The binder covers a largely helical face of a Streptomyces STAS domain-containing protein, where leucine and isoleucine side chains lie among small polar residues and several arginines.

Target: MSPLPANPPPASSPAAAGGPRIRVEAEPTASGTVLRLGGEIDTDTAGQLEAALARLLPDGDGGTRLPVLLDLSGVSFCDSTGLNVLLRARLRARRRHVLLSITAVSEQVARLLDITRTDTLFGLPSPRGPRGDGRRRHGA

Starting binder, 66 residues: SLKEKLKEIKKRFKNVEDEEDFDELIEEFLEVRLEFIEEGEDDGEYFSKIINVIFKVYDRLKKKKA

In silico complex, binder last:
């Protein structure tokens, strides 16, 4: 008597009000956690990115000891608010002795990181070549 | 103060004439911004204005090279 109900829910999902303008997907791997991002990172969405990074890189104990790898190839726009979130996440990762790096970027994000010279902070190759002059050696 | 350092840096960007001076000033700007973040302060509108100046100067220097 009585099989389970076979009536599936409707196939279409109504969009949530406002819908997410940013997508954040975490994929654990043997080499670390890949955090895949898509959409636009600005004042309205940066909090969602910061929350995802804080879950992986909390203040205090816990979180991951393996690298966190950011795939930003799906990010069509990133402003200074988004850059600030990334810089804060880098600071948290350093405090935890965990590598945080960016593995892929869109053209718009690549331009932002290149012009602001933040690409090497996240493990990206510098398009200007290695810094072999004496500027980072010492002040005087 | 950090805010005074940022104001000075912004004015120096407007007077940058070559790529080496630009690169040096960018590193100085980055150090100051990282210090702001470490102190828990975020003046995002002001940083956006400086970034806009940076883009304009970068484009000017690229035209001068061409």
């Amino acid at each position: 008597m009585s099989p389970l109900p076979a009536n599936p829910p409707p196939a279409s999902s109504p969009a949530a009000a406002g819908g997410p303008r940013i997508r954040v997907e975490a994929e654990p791997t043997a080499s670390g956690t890949v955090l895949r991002l898509g959409g636009e990172i600005d004042t309205d969405t940066a909090g969602q990115l910061e929350a995802a990074l804080a879950r992986l890189l909390p203040d205090g104990d816990g979180g991951t000891r393996l690298p966190v790898l950011l795939d930003l190839s799906g990010v069509s726009f990133c402003d200074s608010t988004g850059l600030n979130v990334l810089l804060r996440a880098r600071l948290r990762a350093r405090r935890r002795h965990v590598l945080l790096s960016i593995t892929a970027v869109s053209e718009q994000v690549a331009r932002l990181l290149d012009i602001t010279r933040t690409d090497t902070l996240f493990g990206l190759p510098s398009p200007r070549g290695p810094r072999g002059d004496g500027r980072r050696r010492h002040g005087a | 103060s950090l805010k005074e350092k940022l104001k000075e840096i912004k004015k120096r960007f407007k007077n940058v004439e070559d790529e080496e001076d630009f690169d040096e000033l960018i590193e100085e700007f980055l150090e100051v911004r990282l210090e702001f973040i470490e102190e828990g302060e975020d003046d995002g509108e002001y940083f956006s204005k400086i970034i806009n100046v940076i883009f304009k100067v970068y484009d000017r220097l690229k035209k001068k090279k061409a």

All structures and outcomes here are model predictions, untested by experiment. Every mutation is in the binder, and each mutant is compared with the parent, the best design so far.

## Mutant 1

Q: Ile37, in helix 2, packs against target Leu87 and Arg88. Does binding to the target get worse or better with Ile37→Leu?

A: Better, the model predicts, and this becomes the parent. Leu37 keeps only Leu87. Binder Phe47 gains target Ser80, while binder Arg33 and Asp59 lose target Leu87 and Arg111. The contacts offer no clear explanation, but leucine may suit the helix better than β-branched isoleucine.

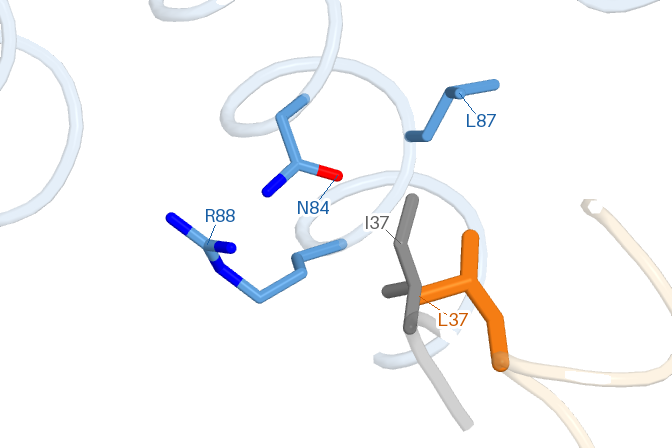
Ile37→Leu beside target Asn84, Leu87 and Arg88, with the old side chain gray, the new one orange and target residues blue. Throughout, dashed lines are the polar contacts of just the one model drawn; some don't hold up in repeat predictions, and the text doesn't count them.

## Mutant 2

Q: Leu37 rests on target Leu87, and Glu38 on target Leu91. Does Leu37→Ala/Glu38→Tyr compromise binding?

A: Yes, predicted binding suffers badly, and no reliable pose emerges. Alanine may leave a hydrophobic gap, or tyrosine may crowd the interface.

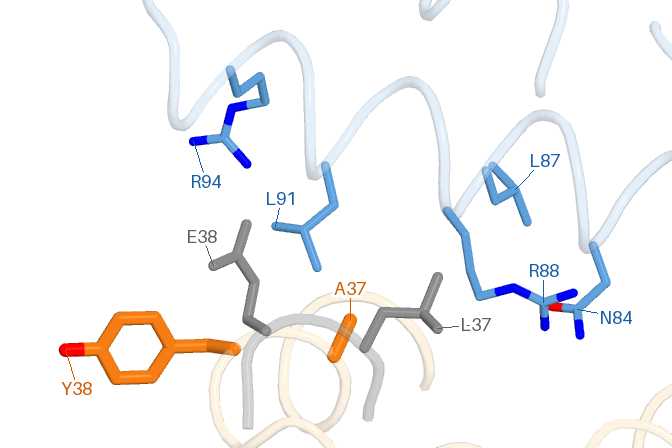
Leu37→Ala/Glu38→Tyr overlaid on the parent's pose, near target Leu87, Arg88 and Leu91.

## Mutant 3

Q: Asp42, in the loop between helices 2 and 3, hydrogen-bonds to target Asn84 and forms a salt bridge with Arg88. Is binding better after Asp42→Val?

A: No, it is predicted to be worse, with an uncertain pose. Valine's side chain can make neither polar interaction, which probably explains the loss.

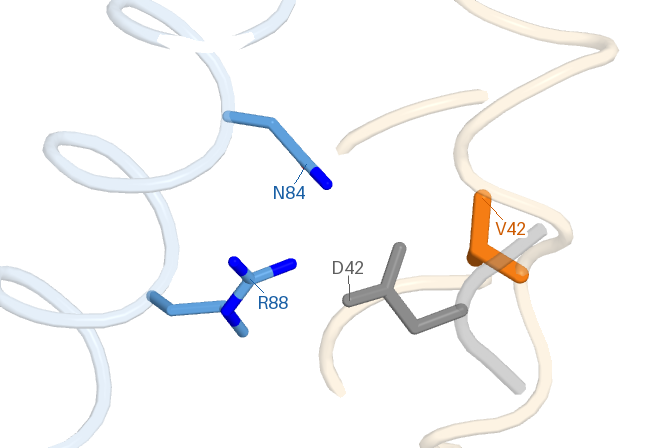
Asp42→Val overlaid on the parent's pose, near target Asn84 and Arg88.

## Mutant 4

Q: Asp23, in helix 2, forms a salt bridge with target Arg117. Is Asp23→Glu expected to increase affinity?

A: No real change is expected, so the parent stays. The longer glutamate packs against target Arg117 and pairs with Arg117, Arg128 and Arg131. Extra salt bridges to flexible loop residues may be worth little.

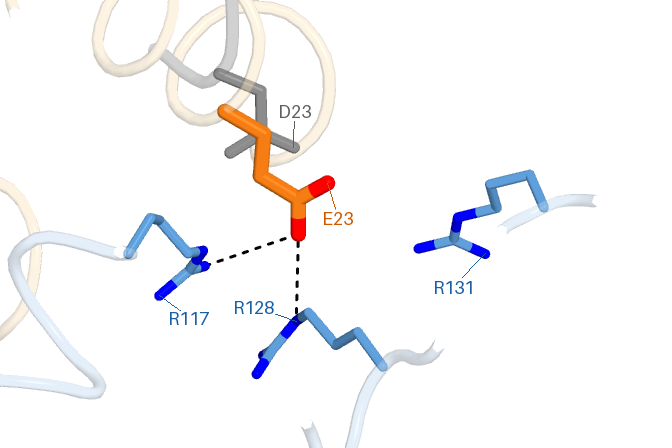
Asp23→Glu with target Arg117, Arg128 and Arg131.

## Mutant 5

Q: In helix 3, Phe47 packs against target Ser80, Leu83 and Asn84, while Lys65 has no lasting contact. Does Phe47→Leu/Lys65→Asn outperform the parent?

A: No, it underperforms in the prediction and cannot be placed confidently. Losing the broad aromatic ring is the likelier cause, though the two mutations are not separated.

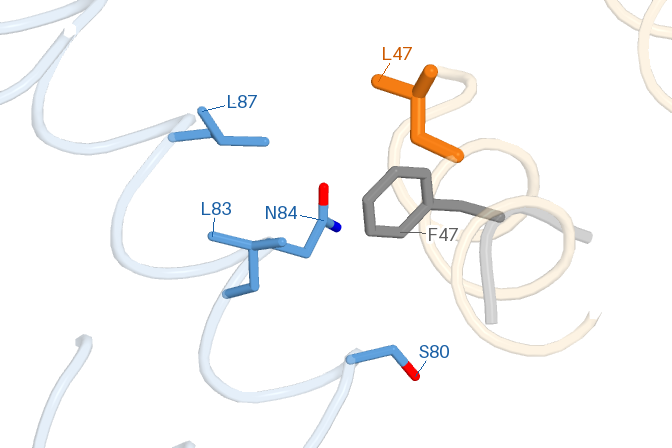
Phe47→Leu with target Ser80, Leu83, Asn84 and Leu87.

## Mutant 6

Q: Leu34, in helix 2, grazes target Leu87, Arg90 and Leu121, and Glu38 lies against target Leu91. Does binding improve or worsen with Leu34→Ile/Glu38→Tyr?

A: The model has it worsening sharply, with no dependable pose. Both mutants containing Tyr38 fare badly, which casts suspicion on that bulky ring without isolating it.

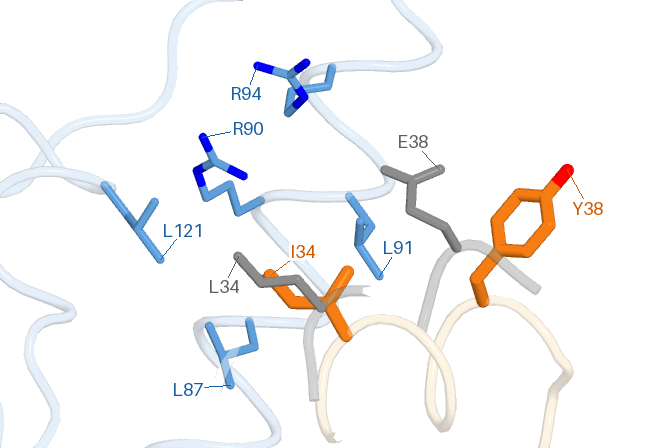
Leu34→Ile/Glu38→Tyr among target Leu87, Arg90, Leu91 and Leu121.

## Mutant 7

Q: Asp42 links the binder's loop to target Asn84 and Arg88. Does Asp42→Ala compromise binding?

A: Yes, predicted binding weakens, and the pose is uncertain. Since small alanine loses ground as valine does, the missing carboxylate seems a better explanation than crowding.

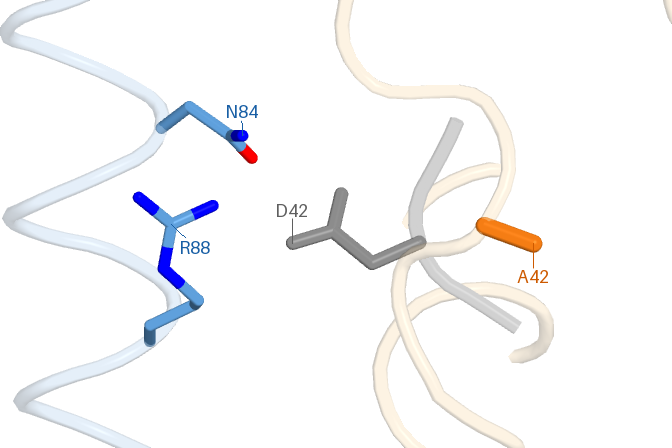
Asp42→Ala overlaid on the parent's pose, beside target Asn84 and Arg88.

## Mutant 8

Q: Leu30, in helix 2, packs against target Arg117 and Thr118, and Leu34 brushes target Leu87, Arg90 and Leu121. Is binding better after Leu30→Gln/Leu34→Val?

A: No, it is modelled as worse, without a trustworthy pose. One side chain turns polar and the other shrinks, so either could weaken the hydrophobic face of helix 2.

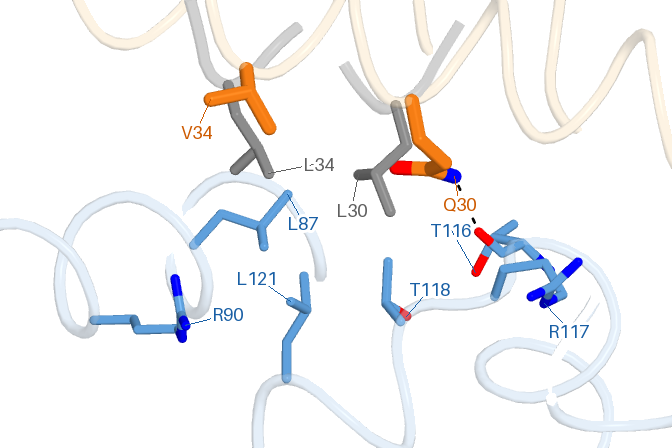
Leu30→Gln/Leu34→Val near target Leu87, Arg117, Thr118 and Leu121.

## Mutant 9

Q: Phe47 covers target Ser80, Leu83 and Asn84. Is Phe47→His expected to raise affinity?

A: No, a decrease is expected. His47 only skims target Asn84. Binder Asp42 loses its hydrogen bond to that residue, although binder Arg33 regains target Leu87. Together with the leucine mutant, this suggests the site needs a side chain both large and hydrophobic.

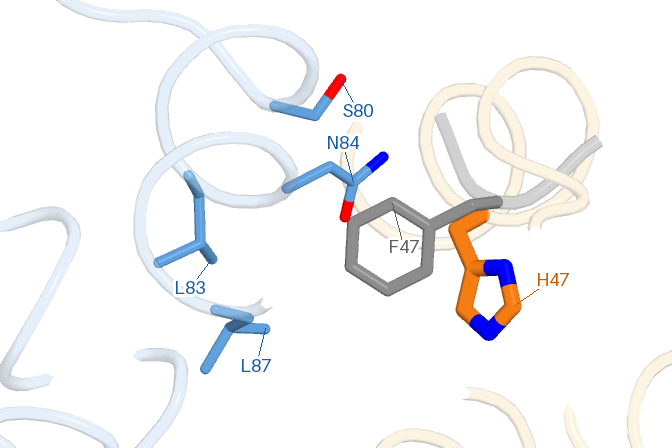
Phe47→His with target Ser80, Leu83, Asn84 and Leu87.

## Mutant 10

Q: Glu19, in helix 2, forms a salt bridge with target Arg128, and Asp42 engages target Asn84 and Arg88. Does Glu19→Leu/Asp42→Leu outperform the parent?

A: No, it is predicted to fall far short, and no convincing pose is found. Two acidic partners for arginines disappear together. The earlier single mutants implicate Asp42, but Glu19's share is unknown.

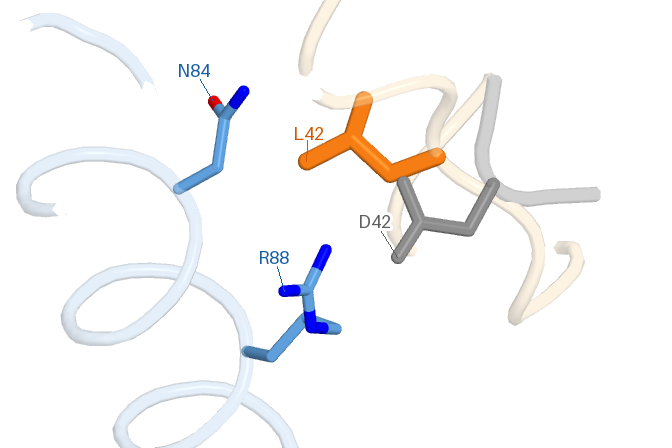
Asp42→Leu beside target Asn84 and Arg88.

## Mutant 11

Q: In helix 3, Ile51 packs against target Ser80 and Tyr58 against target Ile115. Is binding better or worse with Ile51→Val/Tyr58→His?

A: Better, by prediction, and both mutations enter the parent. Each new residue keeps its predecessor's partner, and binder Asp59 recovers its salt bridge with target Arg111. Smaller side chains may let the helix settle more closely, though neither can be credited alone.

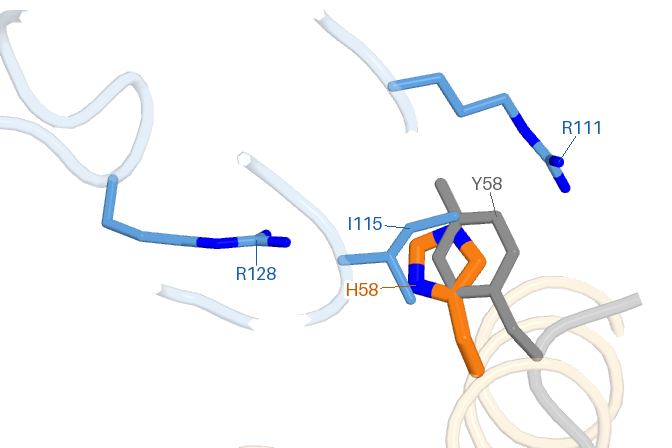
Tyr58→His near target Arg111, Ile115 and Arg128.

## Mutant 12

Q: Ile26, in helix 2, rests on target Arg117, while Gly44, early in helix 3, makes no persistent contact. Does Ile26→Val/Gly44→Pro compromise binding?

A: No, it greatly strengthens predicted binding, and both mutations are carried forward. Val26 packs against target Thr116 as well as Arg117, and Pro44 lightly touches target Asn84. Valine may fit more snugly, and proline may stiffen the start of the helix, but their contributions cannot be separated.

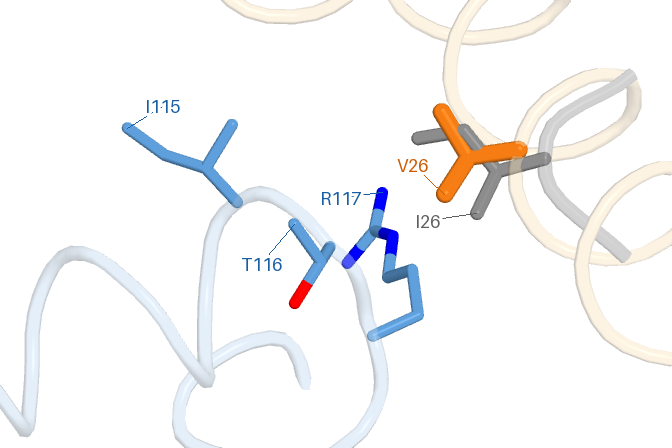
Ile26→Val with target Ile115, Thr116 and Arg117.

## Mutant 13

Q: Glu38 makes a backbone hydrogen bond to target Arg95, and Pro44 grazes target Asn84. Is binding better after Glu38→Pro/Pro44→Asn?

A: No, it is computed to be much worse. Pro38 has no stable target contact, and Asn44 hydrogen-bonds to target Asn84. Binder Arg33 gains target Ser80 and Leu87, and binder Leu34 gains Leu87. However, binder Leu30 loses target Thr118, and binder Asp42 loses both its partners. Proline may distort helix 2 and displace the loop, while its removal from position 44 may loosen helix 3.

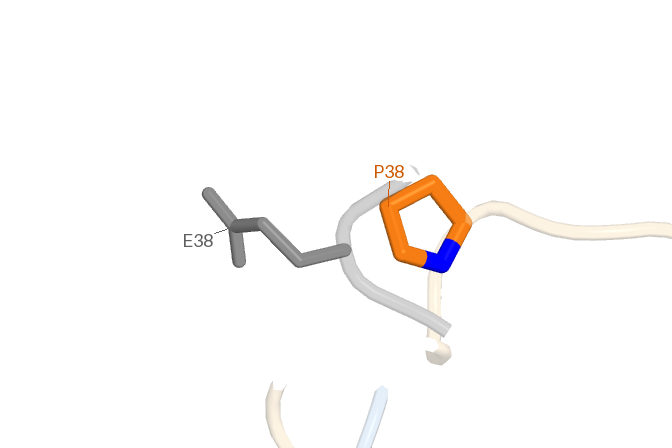
Glu38→Pro with the parent overlaid on the mutant's pose and no target residue close enough to draw.

## Mutant 14

Q: Asp23 now pairs with target Arg117 and Arg128, and Leu37 packs against target Leu87. Is Asp23→Ser/Leu37→Val expected to increase affinity?

A: No, a large decrease is expected. Ser23 has only a hydrogen bond to target Arg117, Val37 shifts to target Leu91, and binder Lys62 approaches the like-charged target Arg111. Lost salt bridges or valine's shorter reach could be responsible.

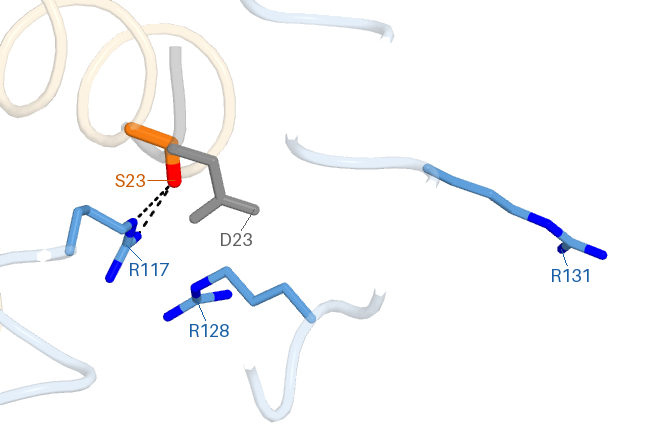
Asp23→Ser with target Arg117, Arg128 and Arg131.

## Mutant 15

Q: Glu31, in helix 2, has no regular target contact, while Phe55, in helix 3, packs against target Arg111, Leu112 and Ile115. Does Glu31→Ile/Phe55→Met outperform the parent?

A: No, it underperforms by a wide margin in the model. Ile31 also stays clear of the target, and Met55 keeps Leu112 and Ile115 but loses Arg111. Flexible methionine probably replaces the flat ring poorly, though Ile31 could also affect the binder's fold.

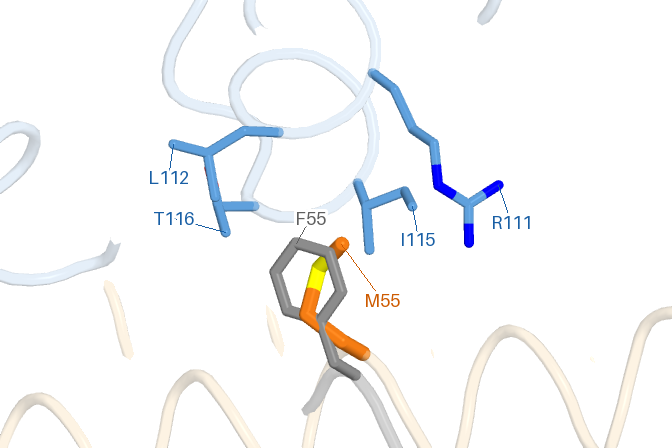
Phe55→Met with target Arg111, Leu112, Ile115 and Thr116.

## Mutant 16

Q: Asp23 forms salt bridges with target Arg117 and Arg128, and Glu27, also in helix 2, lies against Arg117. Does binding weaken or strengthen with Asp23→Asn/Glu27→Lys?

A: Most likely neither, the model says, so the parent stays. Asn23 hydrogen-bonds to target Arg117, Lys27 loses contact, and binder Ile54 gains target Ile115. The charge at position 23 seems dispensable, which makes Val37 the stronger suspect in mutant 14.

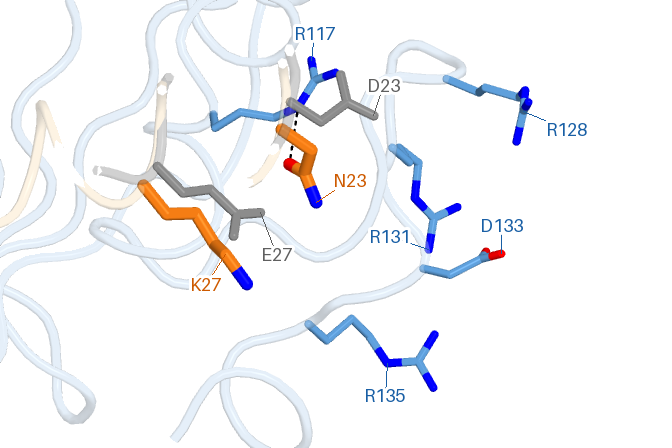
Asp23→Asn/Glu27→Lys near target Arg117, Arg128 and Arg131.

## What this target wants

The best design is mutant 12, carrying Ile26→Val/Ile37→Leu/Gly44→Pro/Ile51→Val/Tyr58→His. It is predicted to bind far better than the starting design, with a confidently modelled interface.

Final binder: SLKEKLKEIKKRFKNVEDEEDFDELVEEFLEVRLEFLEEGEDDPEYFSKIVNVIFKVHDRLKKKKA

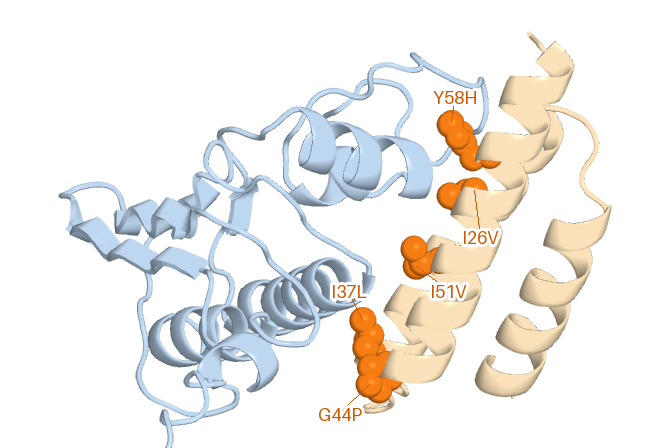
The final complex, with the target pale blue, the binder pale orange and side chains that differ from the start as orange spheres.

The predictions favor a hydrophobic face on helix 2, with Leu37 against target Leu87, Leu34 against target Leu121, and Leu30 against target Arg117, Thr118 and Leu121. On helix 3 they favor large aromatic rings: Phe47 over target Ser80, Leu83, Asn84 and Leu87, and Phe55 over target Arg111, Leu112 and Ile115. In the loop, they favor the carboxylate of Asp42, facing target Asn84 and Arg88. Single mutations support the choices at positions 37, 42 and 47, while the others rest on paired changes.

Also favored, as pairs, are the compact Val51 with His58, and Val26 with the helix-starting Pro44. Binder position 23 appears to accept aspartate, glutamate or asparagine, and extra salt bridges there bring no predicted gain. The models argue against nonpolar residues at 42 and against shrinking the phenylalanines or the leucines of the helix 2 face. Tyrosine and proline at 38 also look best avoided, although neither appears on its own.